# Side-chain requirements of a minibinder against a bacterial HMG box domain-containing protein

The site on this bacterial HMG box domain-containing protein posed a problem of mixed chemistry. Its helices presented aromatic and aliphatic side chains, while the adjoining loops offered charges, amides and exposed backbone. A binder had to cover the nonpolar surfaces without leaving the polar groups short of partners.

Target sequence: MRLTVDEKTEQPTKVADEVWIATALLHREQPERKDFTIQEIQERAAREAMTETLRPGVYVHIVQHCVANRSPNPGRYRMLFATAPKTRRLFREGDTYDPERAGSKTRPDRKNVPGQYRDLIDWYDRDYRERRGSDDEDPILNLRGLGAELWRGIDPDEYVRRLREGWE

Starting sequence of the 80-residue helical minibinder: QDDQTFEELFEELERFLEDPEFFFLFERYFTEALREFYREHPGGSESEEYEEALEEFVVEALRRFLRYIRRYDAERRRRQ

This is the structural model for those sequences.
């Protein structure tokens, strides 16, 4: 929900915080679901309309910058956790993460979250952060292996070169 | 064409990414494209200029990938 009058002088919600809010809303709305697709998170952020139009940076944060168990490139937040190549959930206490992301944010600072979403921080701290399940396997090995398998018939350098040359 | 909004580009991309081959082609492409973008913006990933450049980069990267993958998909279908 866009804050117009009361928030006129404040900075727009940070992209990482927007992504976290959208994902947290999905979890709270569908507590039986363990994770959500990149598309579902993107669409949820769009519906929340924290900015006039959805910022393209939201996509980058969902797939890379916020994802604790991916190598930084270059964003190093630990706000999301990749459960599979196309699915994410919120990062939980005790989840594995890339060592280069150590010390980085695991959730928004409460004061930087718009007022209507601050109860999500309370919900996360109270109900979600420490939740555990038998499904806590480390998916990062699956991501690495899956990417390698699909590249077997493709020269990566040739592939990138073709994309660059074919865009003109 | 080149006048698609980000949302239109993303919607088309999502349809292609239902195919696992295209998903991993895009993931590899975008990872490398983002790394190159970062090298070209040594002011750091936290500046206001970087964030504005990143928004433009994402739109252009999706546009470029879609231009290539539309042709790739059509050629793949003809060879079957």
């Amino acid at each position: 929900m866009r804050l117009t009058v009361d928030e006129k002088t404040e900075q727009p919600t940070k992209v990482a915080d927007e992504v976290w809010i959208a994902t947290a809303l999905l979890h709270r709305e569908q507590p039986e679901r363990k994770d959500f697709t990149i598309q579902e998170i993107q669409e949820r952020a769009a519906r929340e309309a924290m900015t006039e139009t959805l910022r393209p940076g939201v996509y980058v944060h969902i797939v890379q910058h916020c994802v604790a168990n991916r190598s930084p490139n270059p964003g190093r937040y630990r706000m999301l956790f990749a459960t599979a190549p196309k699915t994410r959930r919120l990062f939980r206490e005790g989840d594995t993460y890339d060592p280069e992301r150590a010390g980085s944010k695991t959730r928004p600072d409460r004061k930087n979250v718009p007022g209507q979403y601050r109860d999500l921080i309370d919900w996360y701290d109270r109900d979600y952060r420490e939740r555990r399940g038998s499904d806590d396997e480390d998916p990062i090995l699956n991501l690495r292996g899956l990417g390698a398998e699909l590249w077997r018939g493709i020269d990566p350098d040739e592939y990138v070169r073709r994309l660059r040359e074919g865009w003109e | 064409q080149d006048d698609q909004t980000f949302e239109e580009l993303f919607e088309e991309l999502e349809r292609f990414l239902e195919d696992p081959e295209f998903f991993f082609l895009f993931e590899r492409y975008f990872t490398e494209a983002l790394r190159e973008f970062y090298r070209e913006h040594p002011g750091g990933s936290e500046s206001e200029e970087y964030e504005e450049a990143l928004e433009e980069f994402v739109v252009e990267a999706l546009r470029r990938f879609l231009r290539y993958i539309r042709r790739y998909d059509a050629e793949r279908r003809r060879r079957q």

All structures and outcomes described here were computational predictions, and none was verified by experiment. Each candidate was made from, and compared with, the best design at that point, called the template.

## Helix 2 and the nonpolar patches

The first candidate carried F30Y/L34P, and its computed binding went down sharply. In the template, binder F30 lay against target Y59 and V60, and binder L34 against V60, Q64 and N73. The candidate could not be placed reliably on the target. Proline probably disrupted helix 2, and the tyrosine hydroxyl may have been costly to bury, but the two effects could not be separated.

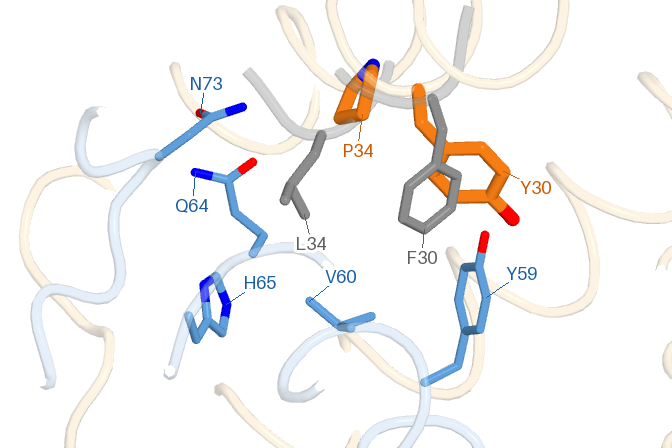
F30Y/L34P laid onto the template's pose near target Y59, V60, Q64, H65 and N73, with old side chains in gray, new ones in orange and target residues in blue. In every panel, a dashed line is a polar contact in that particular model; the description keeps to bonds found in a majority of the models.

F24R was expected to reduce affinity greatly. Binder F24 had covered target L146, G147 and L150, whereas with arginine no dependable binding mode emerged. A charged guanidinium group was presumably a poor replacement for a phenyl ring on this nonpolar surface.

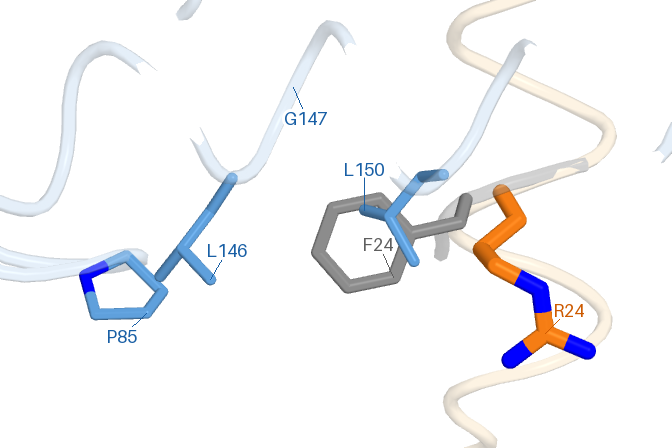
F24R beside target P85, L146, G147 and L150.

With R28V, computed binding went up, and this candidate became the template. Both arginine and valine rested on target W151, so the contacts alone did not explain the gain. A compact, uncharged side chain may have covered the indole ring at a lower cost in desolvation and lost flexibility.

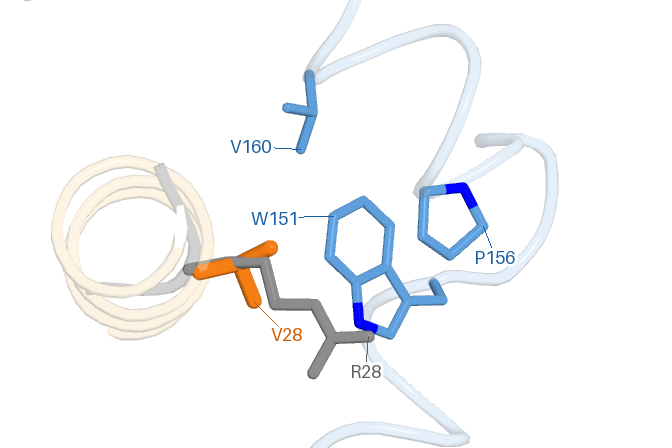
R28V with target W151, P156 and V160.

At the next position, Y29M caused a large fall in computed binding. The binder's tyrosine had packed against target Y159 and L163, and the methionine candidate had no well-defined placement. Although hydrophobic, a flexible thioether chain apparently could not stand in for the broad, rigid ring.

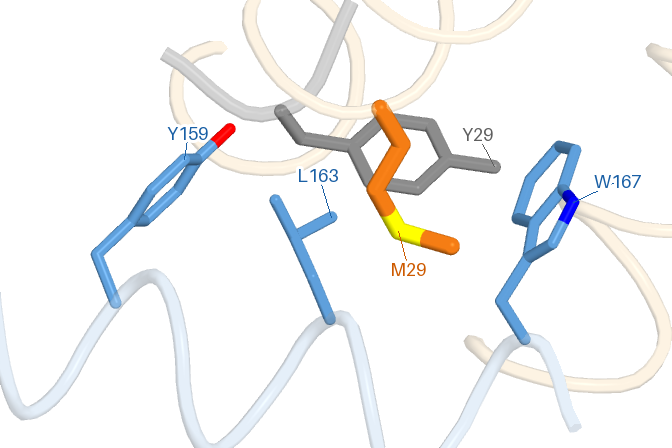
Y29M near target Y159, L163 and W167.

## Helices 2 and 3 around target P56 and N73

The pair T31D/E55S was expected to enhance affinity, and both mutations were carried forward. Binder D31 kept the backbone hydrogen bond that threonine had made to target N73 and added a side-chain bond to it. On helix 3, binder S55 still touched target P56 but, unlike glutamate, did not reach R55. Binder L34 also lost contact with target N73. The added hydrogen bond was a plausible source of the gain, although neither mutation was tested alone on this template.

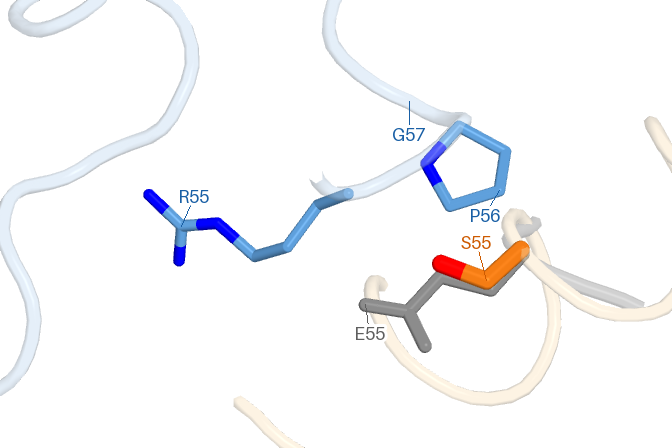
E55S beside target R55, P56 and G57.

Computed binding rose again with S55D, which entered the template. Aspartate retained the contact with target P56 and gained a hydrogen bond to the backbone of G57, while binder E51 lost its contact with target V15. Target G57 sat near the start of a helix, where free backbone NH groups commonly welcome a carboxylate. Glutamate had made this bond in the starting design but not in a later template, suggesting that the shorter aspartate held it more consistently.

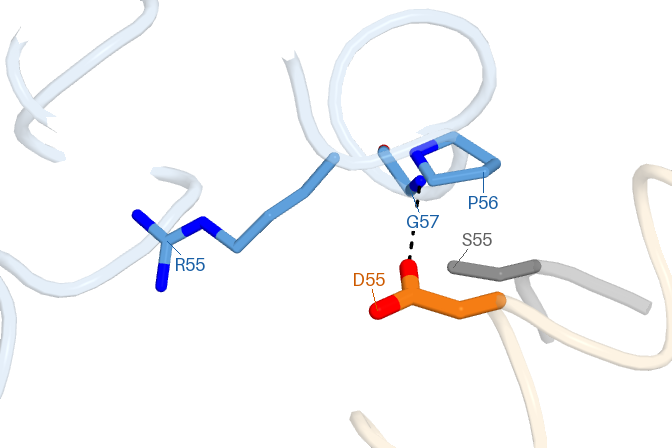
S55D with target R55, P56 and G57.

L34A lowered computed binding steeply. Binder L34 had spanned target V60, Q64, H65 and N73 in this template, whereas alanine only grazed N73. New contacts from binder E51 to target V15 and from binder V58 to target V60 did not compensate. Because alanine suits helices, the loss pointed to missing side-chain bulk rather than a damaged backbone.

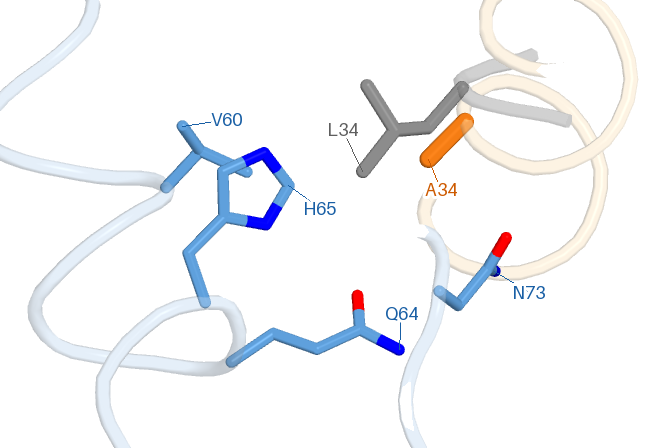
L34A among target V60, Q64, H65 and N73.

## The binder loop facing target Y77

E46D left computed binding essentially unchanged and was not retained. From the loop between binder helices 2 and 3, either acid formed a hydrogen bond to target Y77. The loop seemed able to absorb a difference of one methylene group.

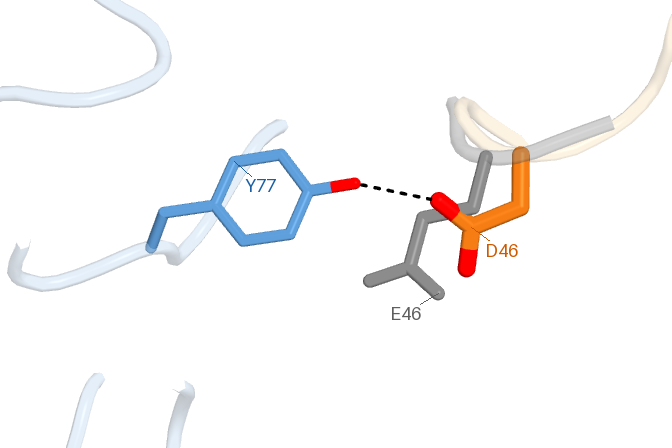
E46D next to target Y77.

S45Y/E46F was expected to enhance affinity and supplied the next template. Binder S45 had made no persistent contact, but tyrosine reached target H65, G75 and Y77. Binder F46 gave up the hydrogen bond to Y77 and found no lasting partner. Elsewhere, binder Y38 gained packing and a hydrogen bond with target H65, and binder F24 exchanged target I154 for G147. The contacts suggested that the new tyrosine drove the gain, though this pair alone could not establish that.

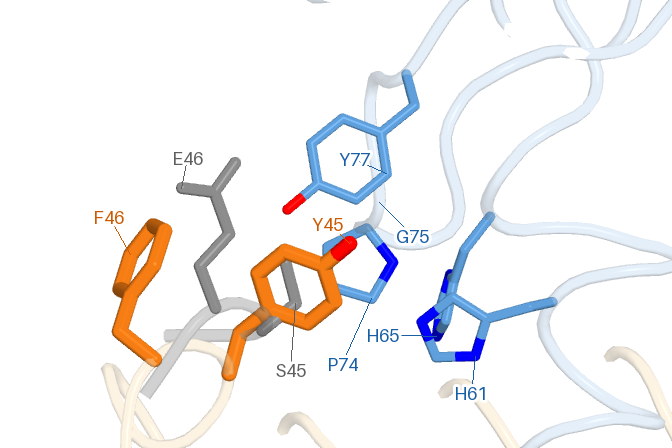
S45Y/E46F with target H61, H65, P74, G75 and Y77.

## The flanks and centre of the helical interface

Y68F made no appreciable difference to predicted affinity, and the template kept its tyrosine. On helix 3, binder Y68 had touched target Y159, L163 and W167. Phenylalanine kept the aromatic partners but lost L163, and binder E36 ceased to pack against target R164. The hydroxyl therefore appeared dispensable.

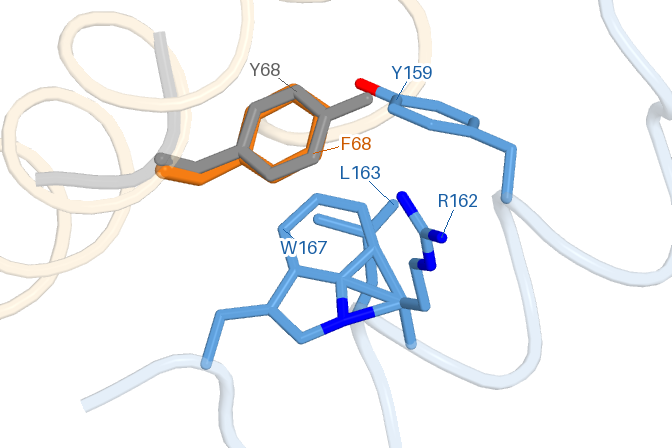
Y68F near target Y159, R162, L163 and W167.

For Y38M/R64L, computed binding dropped substantially. Methionine preserved the contact of binder Y38 with target P74 but lost both the packing and the hydrogen bond with H65. Binder R64 had only brushed target L163 and R164, and leucine remained marginal. Among other shifts, binder Y45 lost target Y77, and binder E32 approached the like charge of target D157. Removal of the tyrosine was the likelier cause, but it was not tested separately.

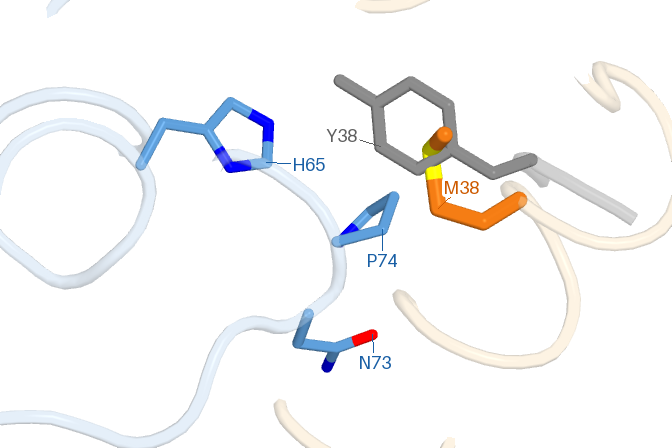
Y38M beside target H65, N73 and P74.

D55S, a return to serine, was expected to reduce affinity. Contact with target P56 survived, but the hydrogen bond to the G57 backbone disappeared. Binder L34, E36 and V59 also lost packing against target N73, R164 and P56, respectively. This mirrored the earlier exchange and supported the inference that aspartate suited the start of the target helix.

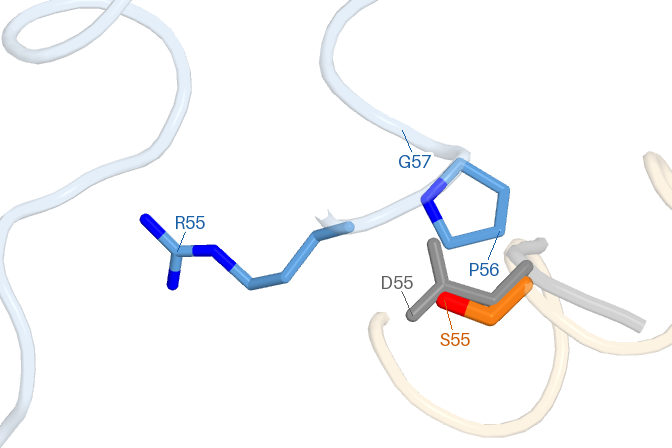
D55S with target R55, P56 and G57.

Computed binding held steady with R64S, which was not adopted. The binder's arginine had made only glancing contact with target L163 and R164, and serine made none that lasted. This tolerance suggested that losing arginine had not been the main problem in Y38M/R64L, although a penalty specific to leucine remained possible.

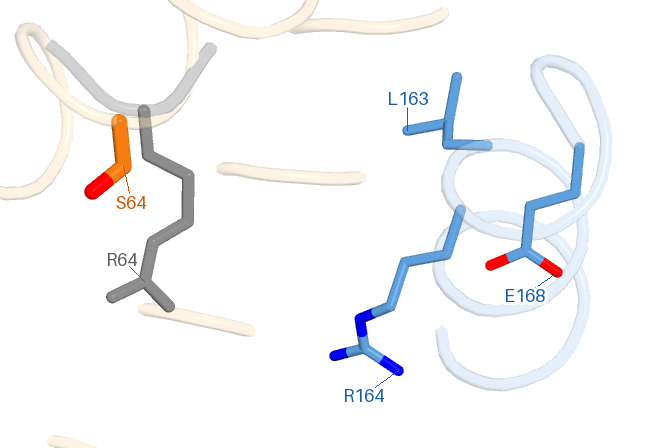
R64S near target L163, R164 and E168.

F30V was expected to reduce affinity severely. The binder's phenyl ring had rested on target Y59 and V60, whereas valine made no sustained contact. On helix 1, binder F6 and F10 lost target Q42 and Q39, respectively, and on helix 2 binder L34 lost target N73. Valine was probably too short for a position that also helped to seat neighbouring parts of the binder.

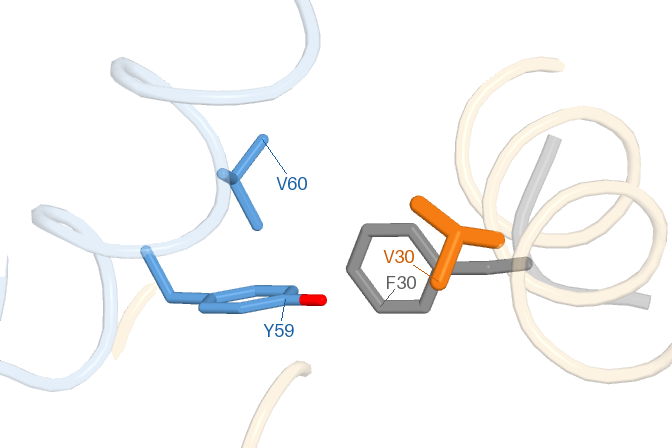
F30V facing target Y59 and V60.

V28I/E36D gave about the same computed binding as the template, which stayed in place. Isoleucine added target L143 to the W151 and Y159 contacts of binder V28, and binder Y29 and R64 gained contact with target W167. Shortening binder E36, however, removed its salt bridge to target R164. A gain and a loss may have cancelled, or both mutations may have been nearly neutral.

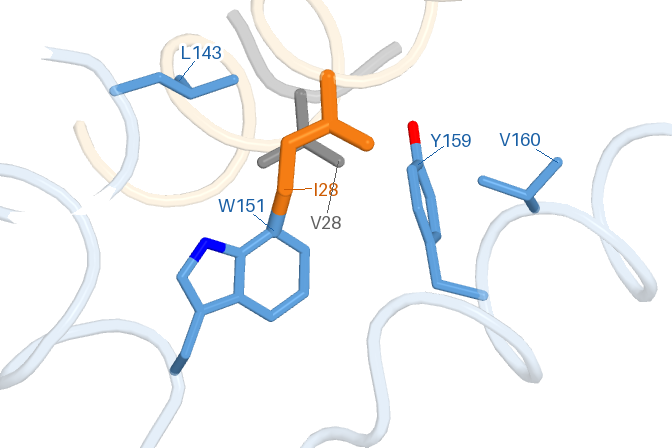
V28I among target L143, W151, Y159 and V160.

## The loop and helix 2 near target K14 and V60

Computed binding went up with F46E, and the restored glutamate was kept. Where phenylalanine had lacked a stable partner, binder E46 packed against target Y77 and made a backbone hydrogen bond to target K14. Binder E51 gained a salt bridge to that lysine, and binder Y45 reached target R76. An acidic loop plausibly suited these basic surroundings. Since this candidate differed from the template preceding S45Y/E46F only by S45Y, it also isolated the tyrosine as beneficial.

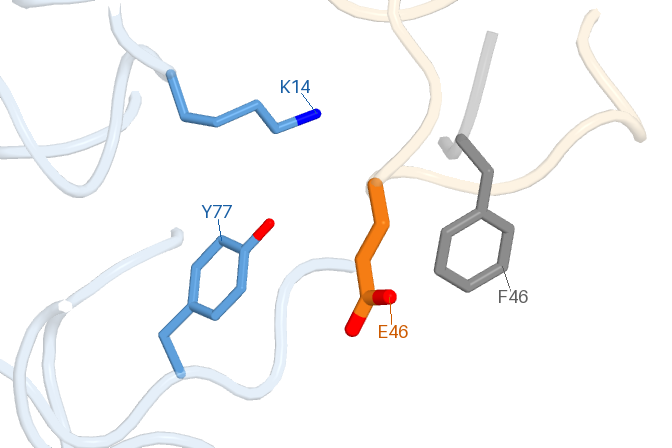
F46E with target K14 and Y77.

L34Q/S47W was expected to reduce affinity by a wide margin. Glutamine kept the contact of binder L34 with target V60 but lost H65 and N73. Binder S47 had lightly touched target K14, and tryptophan found no steady partner. Binder Y45 also lost target R76 and Y77, and binder E46 lost its bond to K14. The outcome agreed with the sensitivity seen in L34A, but the bulky tryptophan could also have displaced the loop.

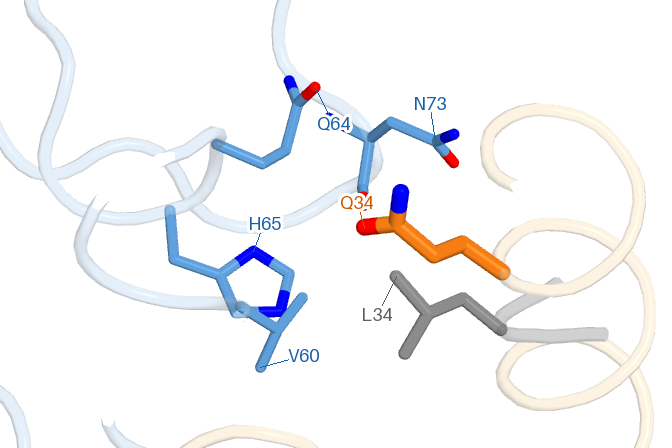
L34Q among target V60, Q64, H65 and N73.

## The interface as a whole

The best design was the template produced by F46E. It differed from the start by R28V/T31D/S45Y/E55D, had far better computed binding, and formed a confidently predicted interface.

Final sequence: QDDQTFEELFEELERFLEDPEFFFLFEVYFDEALREFYREHPGGYESEEYEEALDEFVVEALRRFLRYIRRYDAERRRRQ

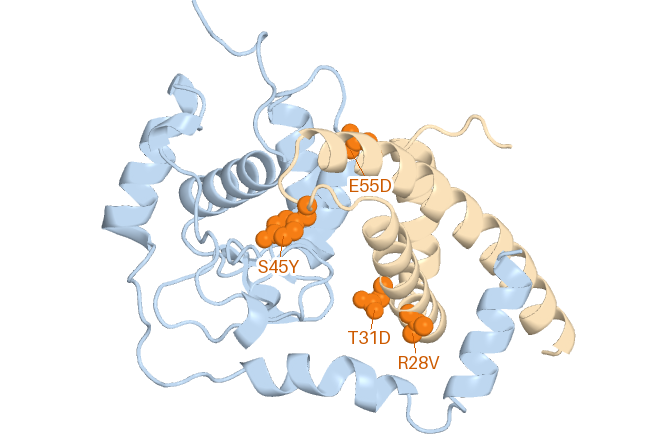
The final complex, with the target in pale blue, the binder in pale orange and the side chains that differ from the start as orange spheres.

The predictions favored an interface built on large hydrophobic side chains along binder helix 2. Aromatic rings suited F24 near target W151 and I154, Y29 against target W167, and F30 on target Y59 and V60. Binder position 34 called for the reach of leucine across target V60, H65 and N73, while position 28 did better with valine than arginine. Binder Y38, beside target P74, also appeared worth preserving.

Around this core, the predictions favored tyrosine at binder position 45 to cover the target loop from P74 to Y77, an acid at 46 near target K14 and Y77, and aspartate at 55 to meet the target G57 backbone. Binder D31 offered a hydrogen bond to target N73, although its support came from a paired mutation. Binder positions 64 and 68 tolerated serine and phenylalanine, respectively. The changes to avoid were a charge at binder position 24, loss of the ring at 29 or 30, and a small residue at 34, where polar or helix-breaking residues were probably unsuitable as well.